# Mutating an antibody Fv against L-cysteine desulfidase

The target, L-cysteine desulfidase from Mucilaginibacter (possibly a single domain of it): MTLEDFVNVIDDVDEDMIIFQKDNLSIGAEVALFDGEDNVNGVLIKNGVRYVYLLEVFIAKEFINDYVNSLAVKPGSAEIALRLFQYAINDA

The starting antibody Fv: VH: EVQLVESGAEVKKPGASVKVSCKASGYTFTDYAITWVRQAPGQGLEWMGWITSGNGDTNYAQRLQGRVTMTTDTSTSTAYMELRSLRSDDTAVYYCARLDLVKRRRAKRYFDPWGQGTLVTVSS VL: DIQMTQSPSSLSASVGDRVTITCRASQSIIRLLNWYQQKPGKAPKLLISAARRLQSGVPSRFSGSGSGTDFTLTISSLQPDDFATYYCQQAHSGIYTFGQGTKLEIK

Predicted starting complex, target first:
């Protein structure tokens, strides 16, 4: 599942989950959802696979809602995913 | 135990500078930022800025831009805040606090723990 | 900058009362709001993060709610130890703005 795929199904996702990406953060990296409460410095290892924290689902839901509602025309899922990714990685 | 211990109280004249230190212990200093908050007597909390302890990135409150410099010394796990061109309305308690900016959890971007505070008095 | 407005500025209440303090942001901050308690002569203490997440060691009579622009801190049954000033803080941007504070006095 990519981040764009996640955007298309986000309304059905449990808000208490956390968005992780496989290996490294990138717009095209595989997305996985975990409860994430036992991650170490934003990293989970599941079955030998490394996952890196991106953003909490409840934050993603509200960010997308605010972003989409700020626009006259709803953007496509790829543009939403890009903007969500930029929000997740660029907040210092 | 995570602790932040600040330098002692200071008395300064208008136009001088002050440099407050904040020594961290009980955690990996370079994994976090140090943020600074001041509180004038009887007033609320005013955020001043932060510095990432790993690479020294800073972000200063707009009202203090040009007068404040934040630095760190990773060899001593110590953060510093310098405020220049002091005025009487800079009289305040200056707190340091730990801030997690290393992108681990956005919901965990809060100030904890805090230093004990440093009183800086600016008077003629 | 995001402005944070607390209401009321001060409040008198009796032990056992239910106390509600509100915080309004000038723009949506999602749920990225923290609550702090400060007693005279002491550094602030974190109570609640992400609008509703109670910090370890904080009594369960404290709770937080809200999202977007409007947030509430509630003390369900006021205790003498709760006499303090309370601050909200937005954590949505790289700029961390506090509300002006609410001083809670025991009647």

The site combines a helix bearing F58, I59, E62, F63 and D66, strand residues I18, Y53, L55 and E56, and the target's C-terminal stretch from Y87 to A92. Loops add E15, N39, N41 and G42, so acidic groups lie among aromatic and aliphatic ones.

All structures and changes in binding described here come from computation, not experiment. Antibody residues carry the prefix VH or VL and are numbered sequentially along each chain; unprefixed residues belong to the target. Each variant is built on the baseline, the best design so far, and compared with it.

## 1. VH R104E, VH R109Y and VL R52K

Three arginines change together. In CDR-H3, VH R104 grazes target N41, G42 and Y53, while VH R109 holds D91 through a salt bridge and a hydrogen bond to its backbone. VL R52, in CDR-L2, pairs with E15 and D16.

The variant is inferior by the score and cannot be placed reliably on the target. Removing positive charge near an acidic surface may be responsible, but the three effects cannot be separated.

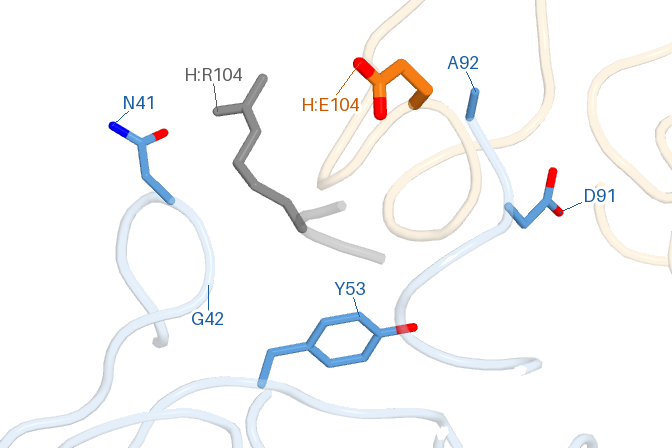
VH R104E laid onto the baseline pose near target N41, G42, Y53 and D91, with the old side chain gray, the new one orange and target residues blue. The close-ups each come from a single predicted structure, whose polar contacts are dashed; the text follows the consensus of the predictions, so the two can differ.

## 2. VH K103L

Leucine replaces a CDR-H3 lysine that has no lasting contact with the target. Predicted binding is essentially unchanged, and the baseline stays.

The leucine rests against N41, and the VH R104 backbone gains a hydrogen bond to Y53, but VH R105 leaves I18. These shifts may cancel out.

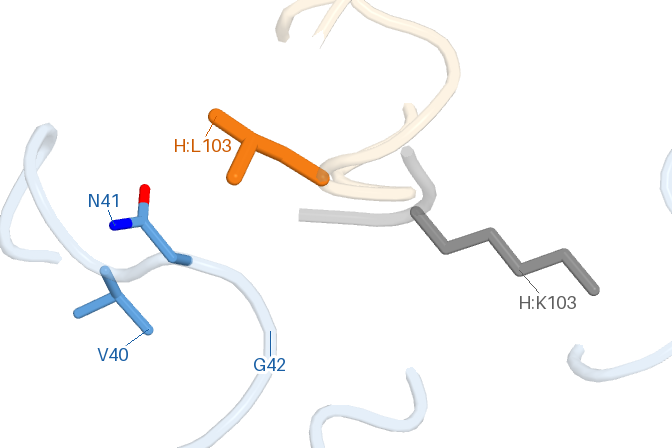
VH K103L with target V40, N41 and G42, the old binder overlaid on the new pose.

## 3. VH L101F, VH R106L and VL R31W

In CDR-H3, VH L101 has no regular partner, whereas VH R106 has many. Its backbone bonds to target Y53 and E56, and its side chain lies along L55, I59 and Y87, hydrogen-bonds to Y87 and A88, and pairs with D91. VL R31, in CDR-L1, touches F58 and forms salt bridges with E15 and E62.

A large predicted loss follows, with no dependable pose. Leucine cannot reproduce the side-chain hydrogen bonds of VH R106, a plausible cause, although the other mutations may contribute.

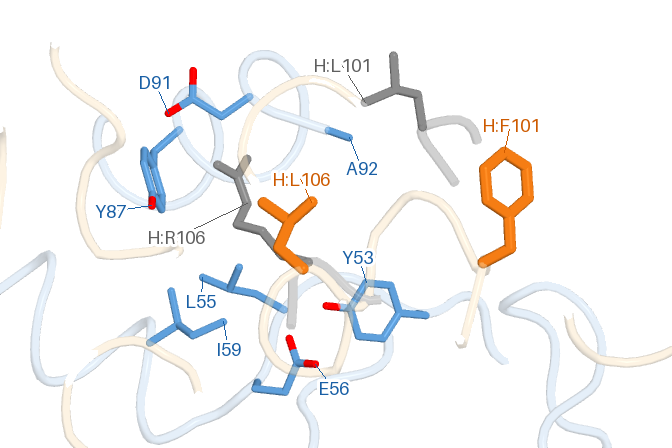
VH R106L and VH L101F with target Y53, L55, E56, Y87 and D91.

## 4. VH R104Q

The arginine that skims target N41, G42 and Y53 becomes a neutral glutamine. The score is about level, so the mutation is not kept.

The pose shifts, leaving the glutamine just brushing D91. VH D31, VH A107 and VH K108 pick up contacts with N41, Y53 and N39, respectively, while VH R105 loses I18 and VH R106 loses L55 and its backbone bond to E56. The charge at VH 104 appears dispensable.

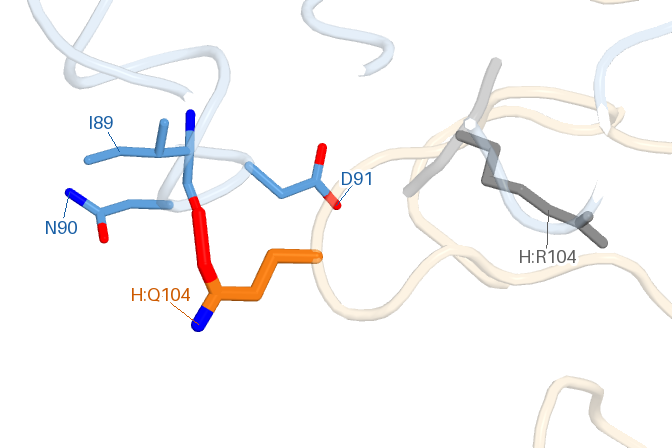
VH R104Q with target I89, N90 and D91, the old binder overlaid on the new pose.

## 5. VL R31H

Histidine takes the place of the CDR-L1 arginine that lies against target F58 and pairs with E15 and E62. This is predicted to destabilize the complex.

No trustworthy pose emerges. Histidine, shorter and mostly neutral, may give up the salt bridges without fitting well enough to compensate.

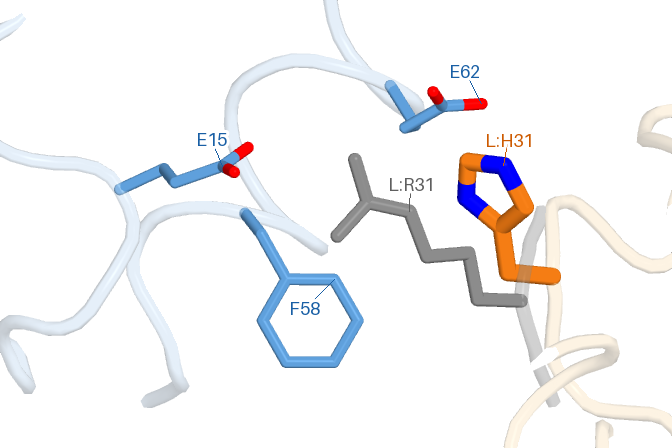
VL R31H with target E15, F58 and E62.

## 6. VH R105E, VH R109Y and VL R52W

VH R105, in CDR-H3, leans on target I18 and Y53. VH R109 forms a salt bridge with D91, as VL R52 does with E15 and D16. Replacing all three brings a predicted loss.

The binding geometry is uncertain. Losing salt bridges while adding a carboxylate probably suits this acidic target poorly, though no single mutation can be blamed.

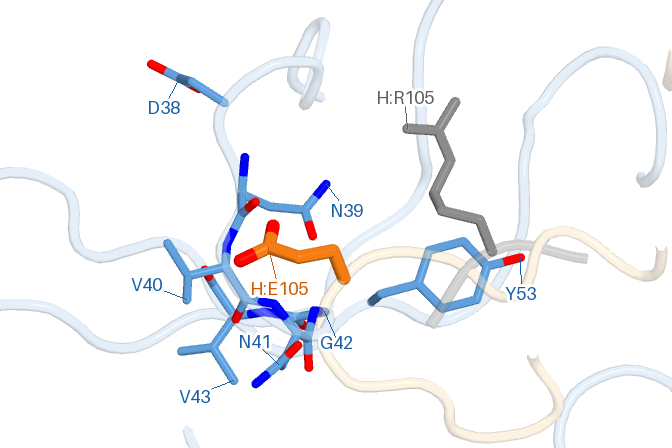
VH R105E laid onto the baseline pose near target D38, N39, N41 and Y53.

## 7. VH A107V

This CDR-H3 alanine touches target F58 and hydrogen-bonds through its backbone to E56. With valine there, the design is inferior by the score.

The variant has no reliable pose to inspect. One reading is that a backbone so close to the target leaves little room for a branched side chain.

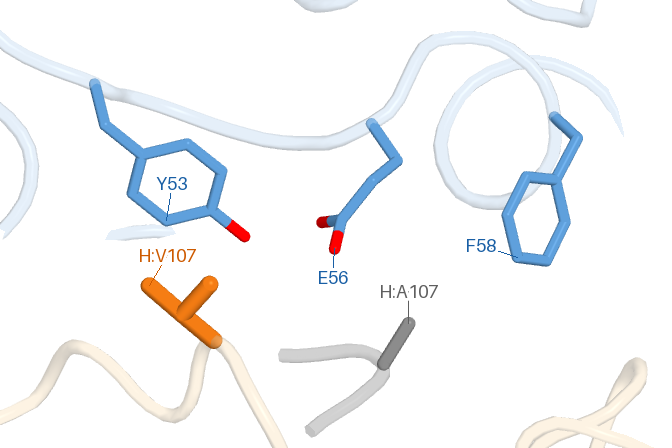
VH A107V laid onto the baseline pose near target Y53, E56 and F58.

## 8. VH R105F

Phenylalanine replaces the arginine that rests on target I18 and Y53 without forming a salt bridge. The mutation is predicted to stabilize the complex, and this variant becomes the baseline.

The ring keeps both contacts and adds F20 and N39. This largely nonpolar patch probably suits an aromatic ring better than a charged group, which is costly to draw out of water.

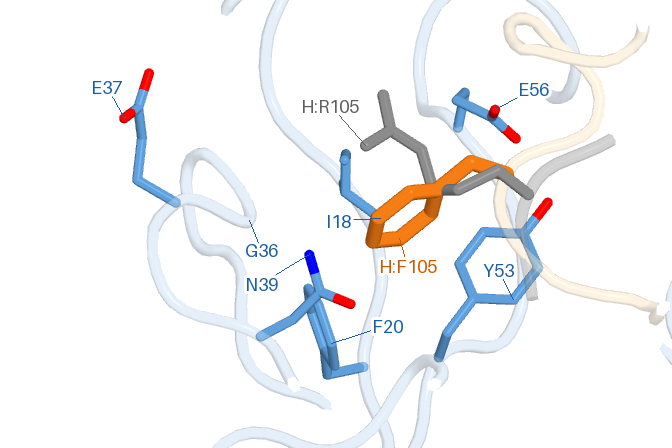
VH R105F with target I18, F20, N39 and Y53.

## 9. VL S28E

VL S28, in CDR-L1, makes only glancing contact with target D66 in the current baseline. Glutamate here gives a predicted loss.

Its carboxylate sits close to that of D66, so repulsion is the likely cause. Elsewhere, VL R31 loses its salt bridge to E15, and VH R104 trades contact with N41 for Y53.

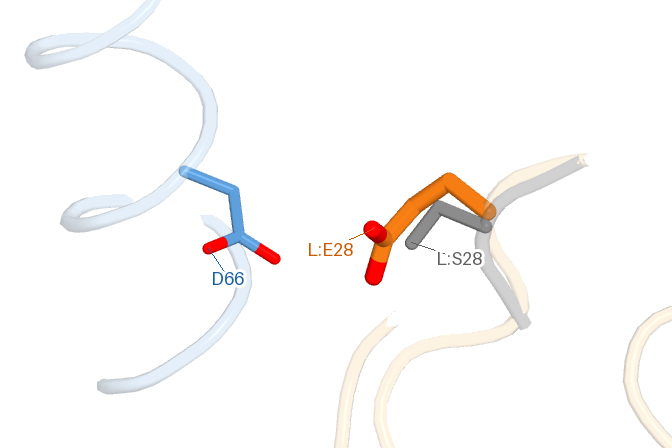
VL S28E with target D66, the old binder overlaid on the new pose.

## 10. VH R104G, VH F105R and VH R106K

Three consecutive CDR-H3 residues change. VH R104 lies against target N41 and G42, VH F105 covers the patch around I18 and Y53, and VH R106 reaches Y87, A88 and D91. The variant is far inferior by the score.

Its placement is unresolved. Undoing the favorable phenylalanine probably explains part of the loss, and glycine may loosen the loop. The lysine's own effect cannot be read from this combination.

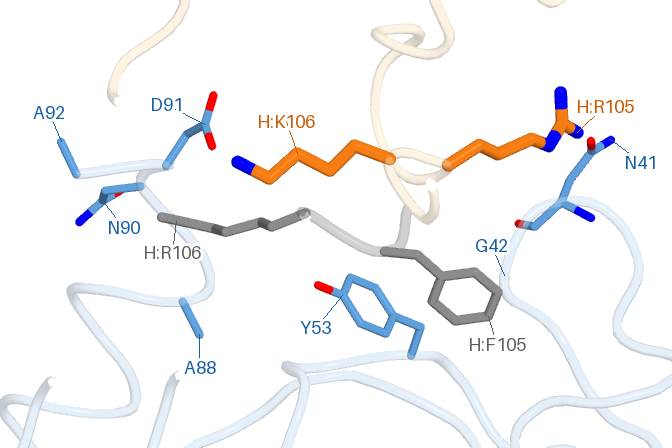
VH R106K and VH F105R laid onto the baseline pose near target N41, Y53, A88 and D91.

## 11. VH R106K, VL A50V and VL I95P

VH R106 links target Y53 and E56 to the C-terminal stretch. VL A50, in CDR-L2, only just reaches F58, and VL I95, in CDR-L3, has no persistent contact. Together the mutations yield a large predicted gain, and all three enter the baseline.

The lysine retains the backbone bonds to Y53 and E56, lies along L55, Y87 and A88, and donates hydrogen bonds to the backbones of Y87, N90 and D91. The valine settles against F58. The proline stays off the target, but its neighbor VL G94 gains a backbone bond to D91, perhaps because proline restrains the loop.

Packing also shifts: VH K103 takes over N41 from VH R104, VH F105 exchanges I18 for G42, and VL I30 leaves I59. Any of the three mutations could contribute to the gain.

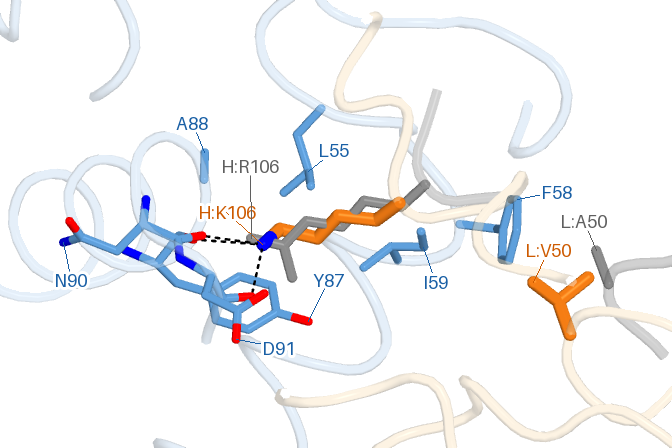
VH R106K and VL A50V with target L55, F58, Y87, N90 and D91.

## 12. VH F105Y

A hydroxyl is added to the ring that now sits against target G42 and Y53. This is predicted to destabilize the complex greatly.

The tyrosine touches I18, N39, Y53 and E56 and hydrogen-bonds to N39, while VL R53 loses F58. These contacts do not readily explain so large a loss. Partly burying the hydroxyl may cost more than its bond returns.

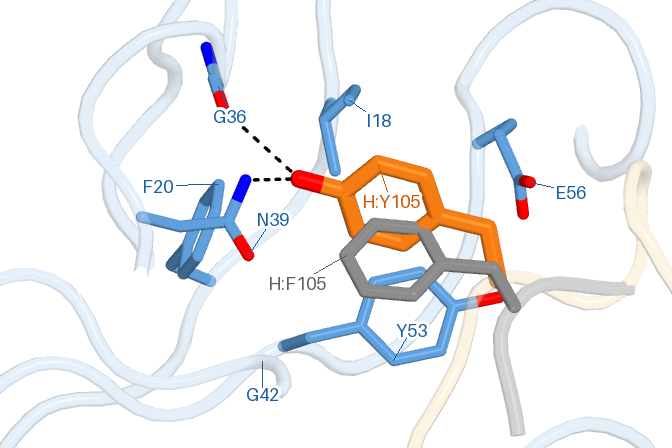
VH F105Y with target I18, N39, G42, Y53 and E56.

## 13. VL S93D

Aspartate replaces a CDR-L3 serine at the fringe of target D91 and A92. The predicted loss is large.

The aspartate scarcely reaches A92, and D91 loses hydrogen bonds with VH K106, VH R109 and VL G94. A negative charge beside this acidic end of the target probably disturbs a network shared by both antibody chains.

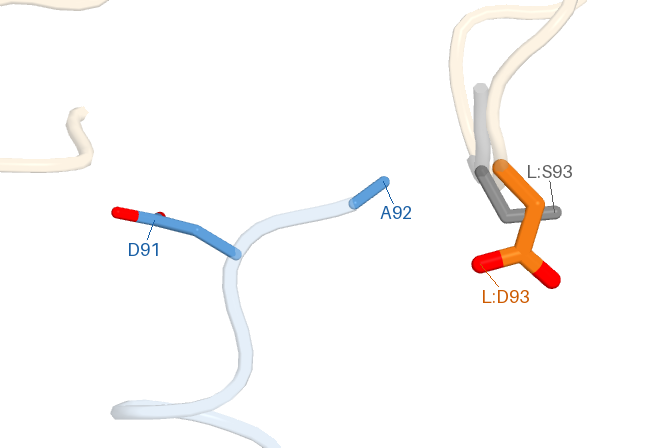
VL S93D with target D91 and A92.

## 14. VL R53F

This CDR-L2 arginine lies against target F58. With phenylalanine in its place, the variant is markedly inferior by the score.

The new ring finds no stable contact. VH K106 loses its bond to D91, VH A107 its packing against E56, and VH F105 its contact with G42. New contacts from VH F105 to I18 and VL H92 to Y87 apparently do not compensate. Arginine's reach and flexibility may be what lets this position meet F58.

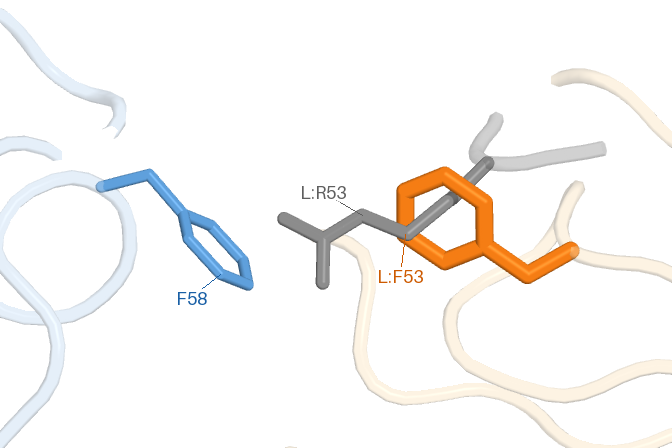
VL R53F with target F58.

## 15. VH F105L, VH K106L and VL V50L

Leucine goes into three positions: VH F105 on target G42 and Y53, VH K106 with its bonds to the C-terminal backbone, and VL V50 on F58. The outcome is a steep predicted loss.

No pose is convincing. Leucine lacks lysine's hydrogen-bonding tip and phenylalanine's flat face, and it is bulkier than valine, so each mutation could play a part.

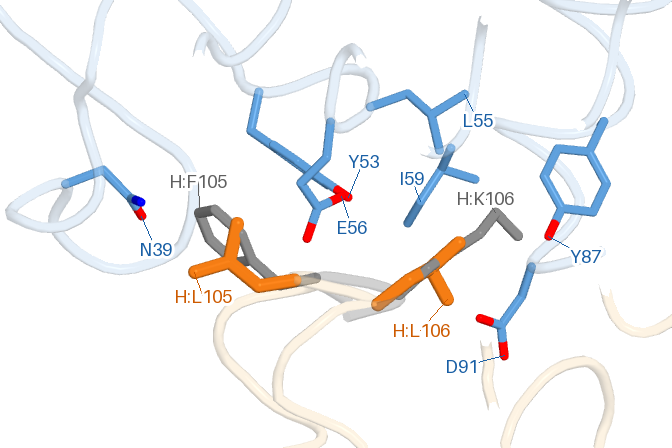
VH K106L and VH F105L with target N39, Y53, L55, Y87 and D91.

## 16. VL G94A

This CDR-L3 glycine bonds through its backbone to target D91. Alanine makes no appreciable difference to the score, and the baseline keeps glycine.

The bond survives, while VH F105 regains I18 and VL L32 leaves I59. A methyl group seems to be tolerated because the contact runs through the main chain.

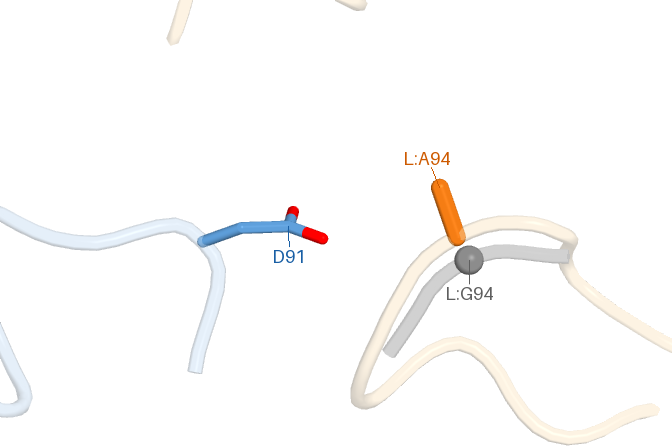
VL G94A with target D91.

## 17. VL R31V

In the current baseline, VL R31 touches target E62 and forms a salt bridge with it, but no longer pairs with E15. The valine variant is superior by the score and becomes the baseline.

Valine nestles against both F58 and E62, and VH F105 picks up I18. Compact nonpolar packing may be worth more here than the remaining salt bridge. Histidine's different result could reflect its shape and polarity, or the earlier baseline in which it appears.

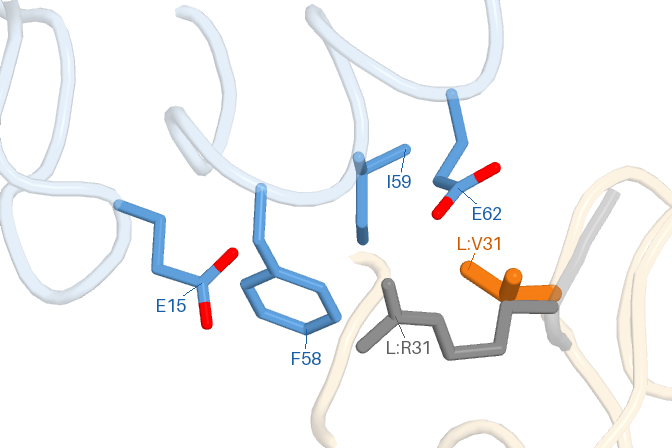
VL R31V with target E15, F58, I59 and E62.

## 18. VL S93K

Lysine replaces the serine that lightly touches target D91 and A92. Predicted binding stays about the same, and the mutation is not carried forward.

The lysine rests on A92 with no evident benefit. Set beside the aspartate result, this suggests that the position accepts a longer side chain but is sensitive to negative charge.

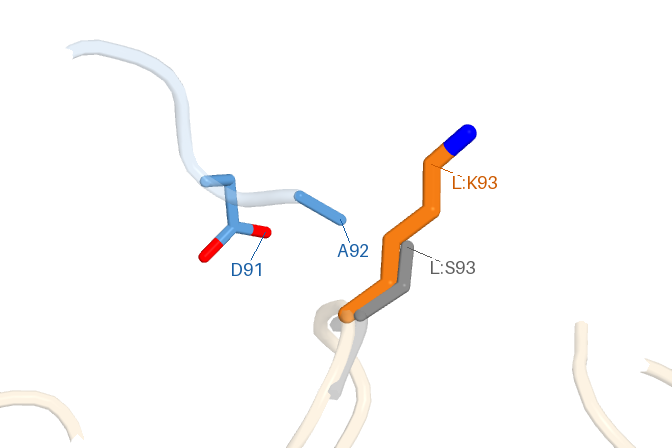
VL S93K with target D91 and A92.

## The resulting design and what the target wants

The best design is variant 17, which carries VH R105F, VH R106K, VL R31V, VL A50V and VL I95P. It is far superior to the start by the score, and its interface is predicted with confidence.

Its sequence: VH: EVQLVESGAEVKKPGASVKVSCKASGYTFTDYAITWVRQAPGQGLEWMGWITSGNGDTNYAQRLQGRVTMTTDTSTSTAYMELRSLRSDDTAVYYCARLDLVKRFKAKRYFDPWGQGTLVTVSS VL: DIQMTQSPSSLSASVGDRVTITCRASQSIIVLLNWYQQKPGKAPKLLISVARRLQSGVPSRFSGSGSGTDFTLTISSLQPDDFATYYCQQAHSGPYTFGQGTKLEIK

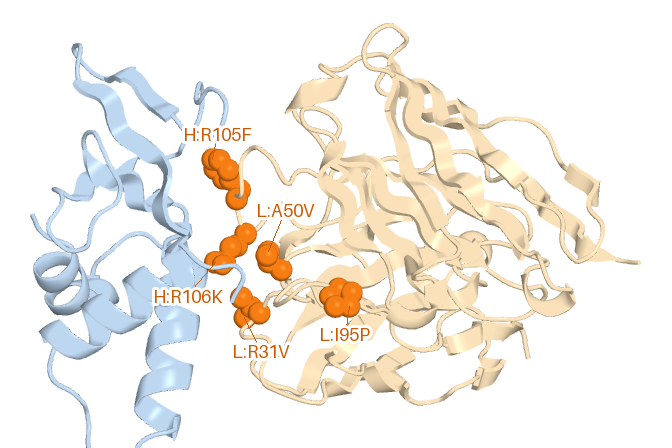
The whole final complex, with the target pale blue, the binder pale orange and side chains that differ from the start as orange spheres.

The predictions favor an interface centered on CDR-H3, whose backbone bonds to target Y53 and E56. Phenylalanine is preferred at VH 105, against I18 and Y53, and small alanine at VH 107. Long, positively charged hydrogen-bond donors at VH 106 and VH 109 hold the C-terminal stretch, helped by the VL G94 backbone. Lysine at VH 106 is supported only as part of a set with VL V50 and VL P95.

On the light chain, the predictions favor surrounding target F58 with compact valines at VL 31 and VL 50 and arginine at VL 53. VL R52 supplies a countercharge for E15 and E62, while VL I30 lies along the helix and VL S28 hydrogen-bonds to D66.

They disfavor acidic residues at VL 28 and VL 93, near D66 and D91, as well as tyrosine at VH 105, valine at VH 107, histidine at VL 31 and phenylalanine at VL 53. Both combinations containing leucine at VH 106 also fare very poorly. Overall, predicted binding is best with positive charge where it finds an acid or a backbone carbonyl, and closely fitting nonpolar side chains beside the target's exposed rings.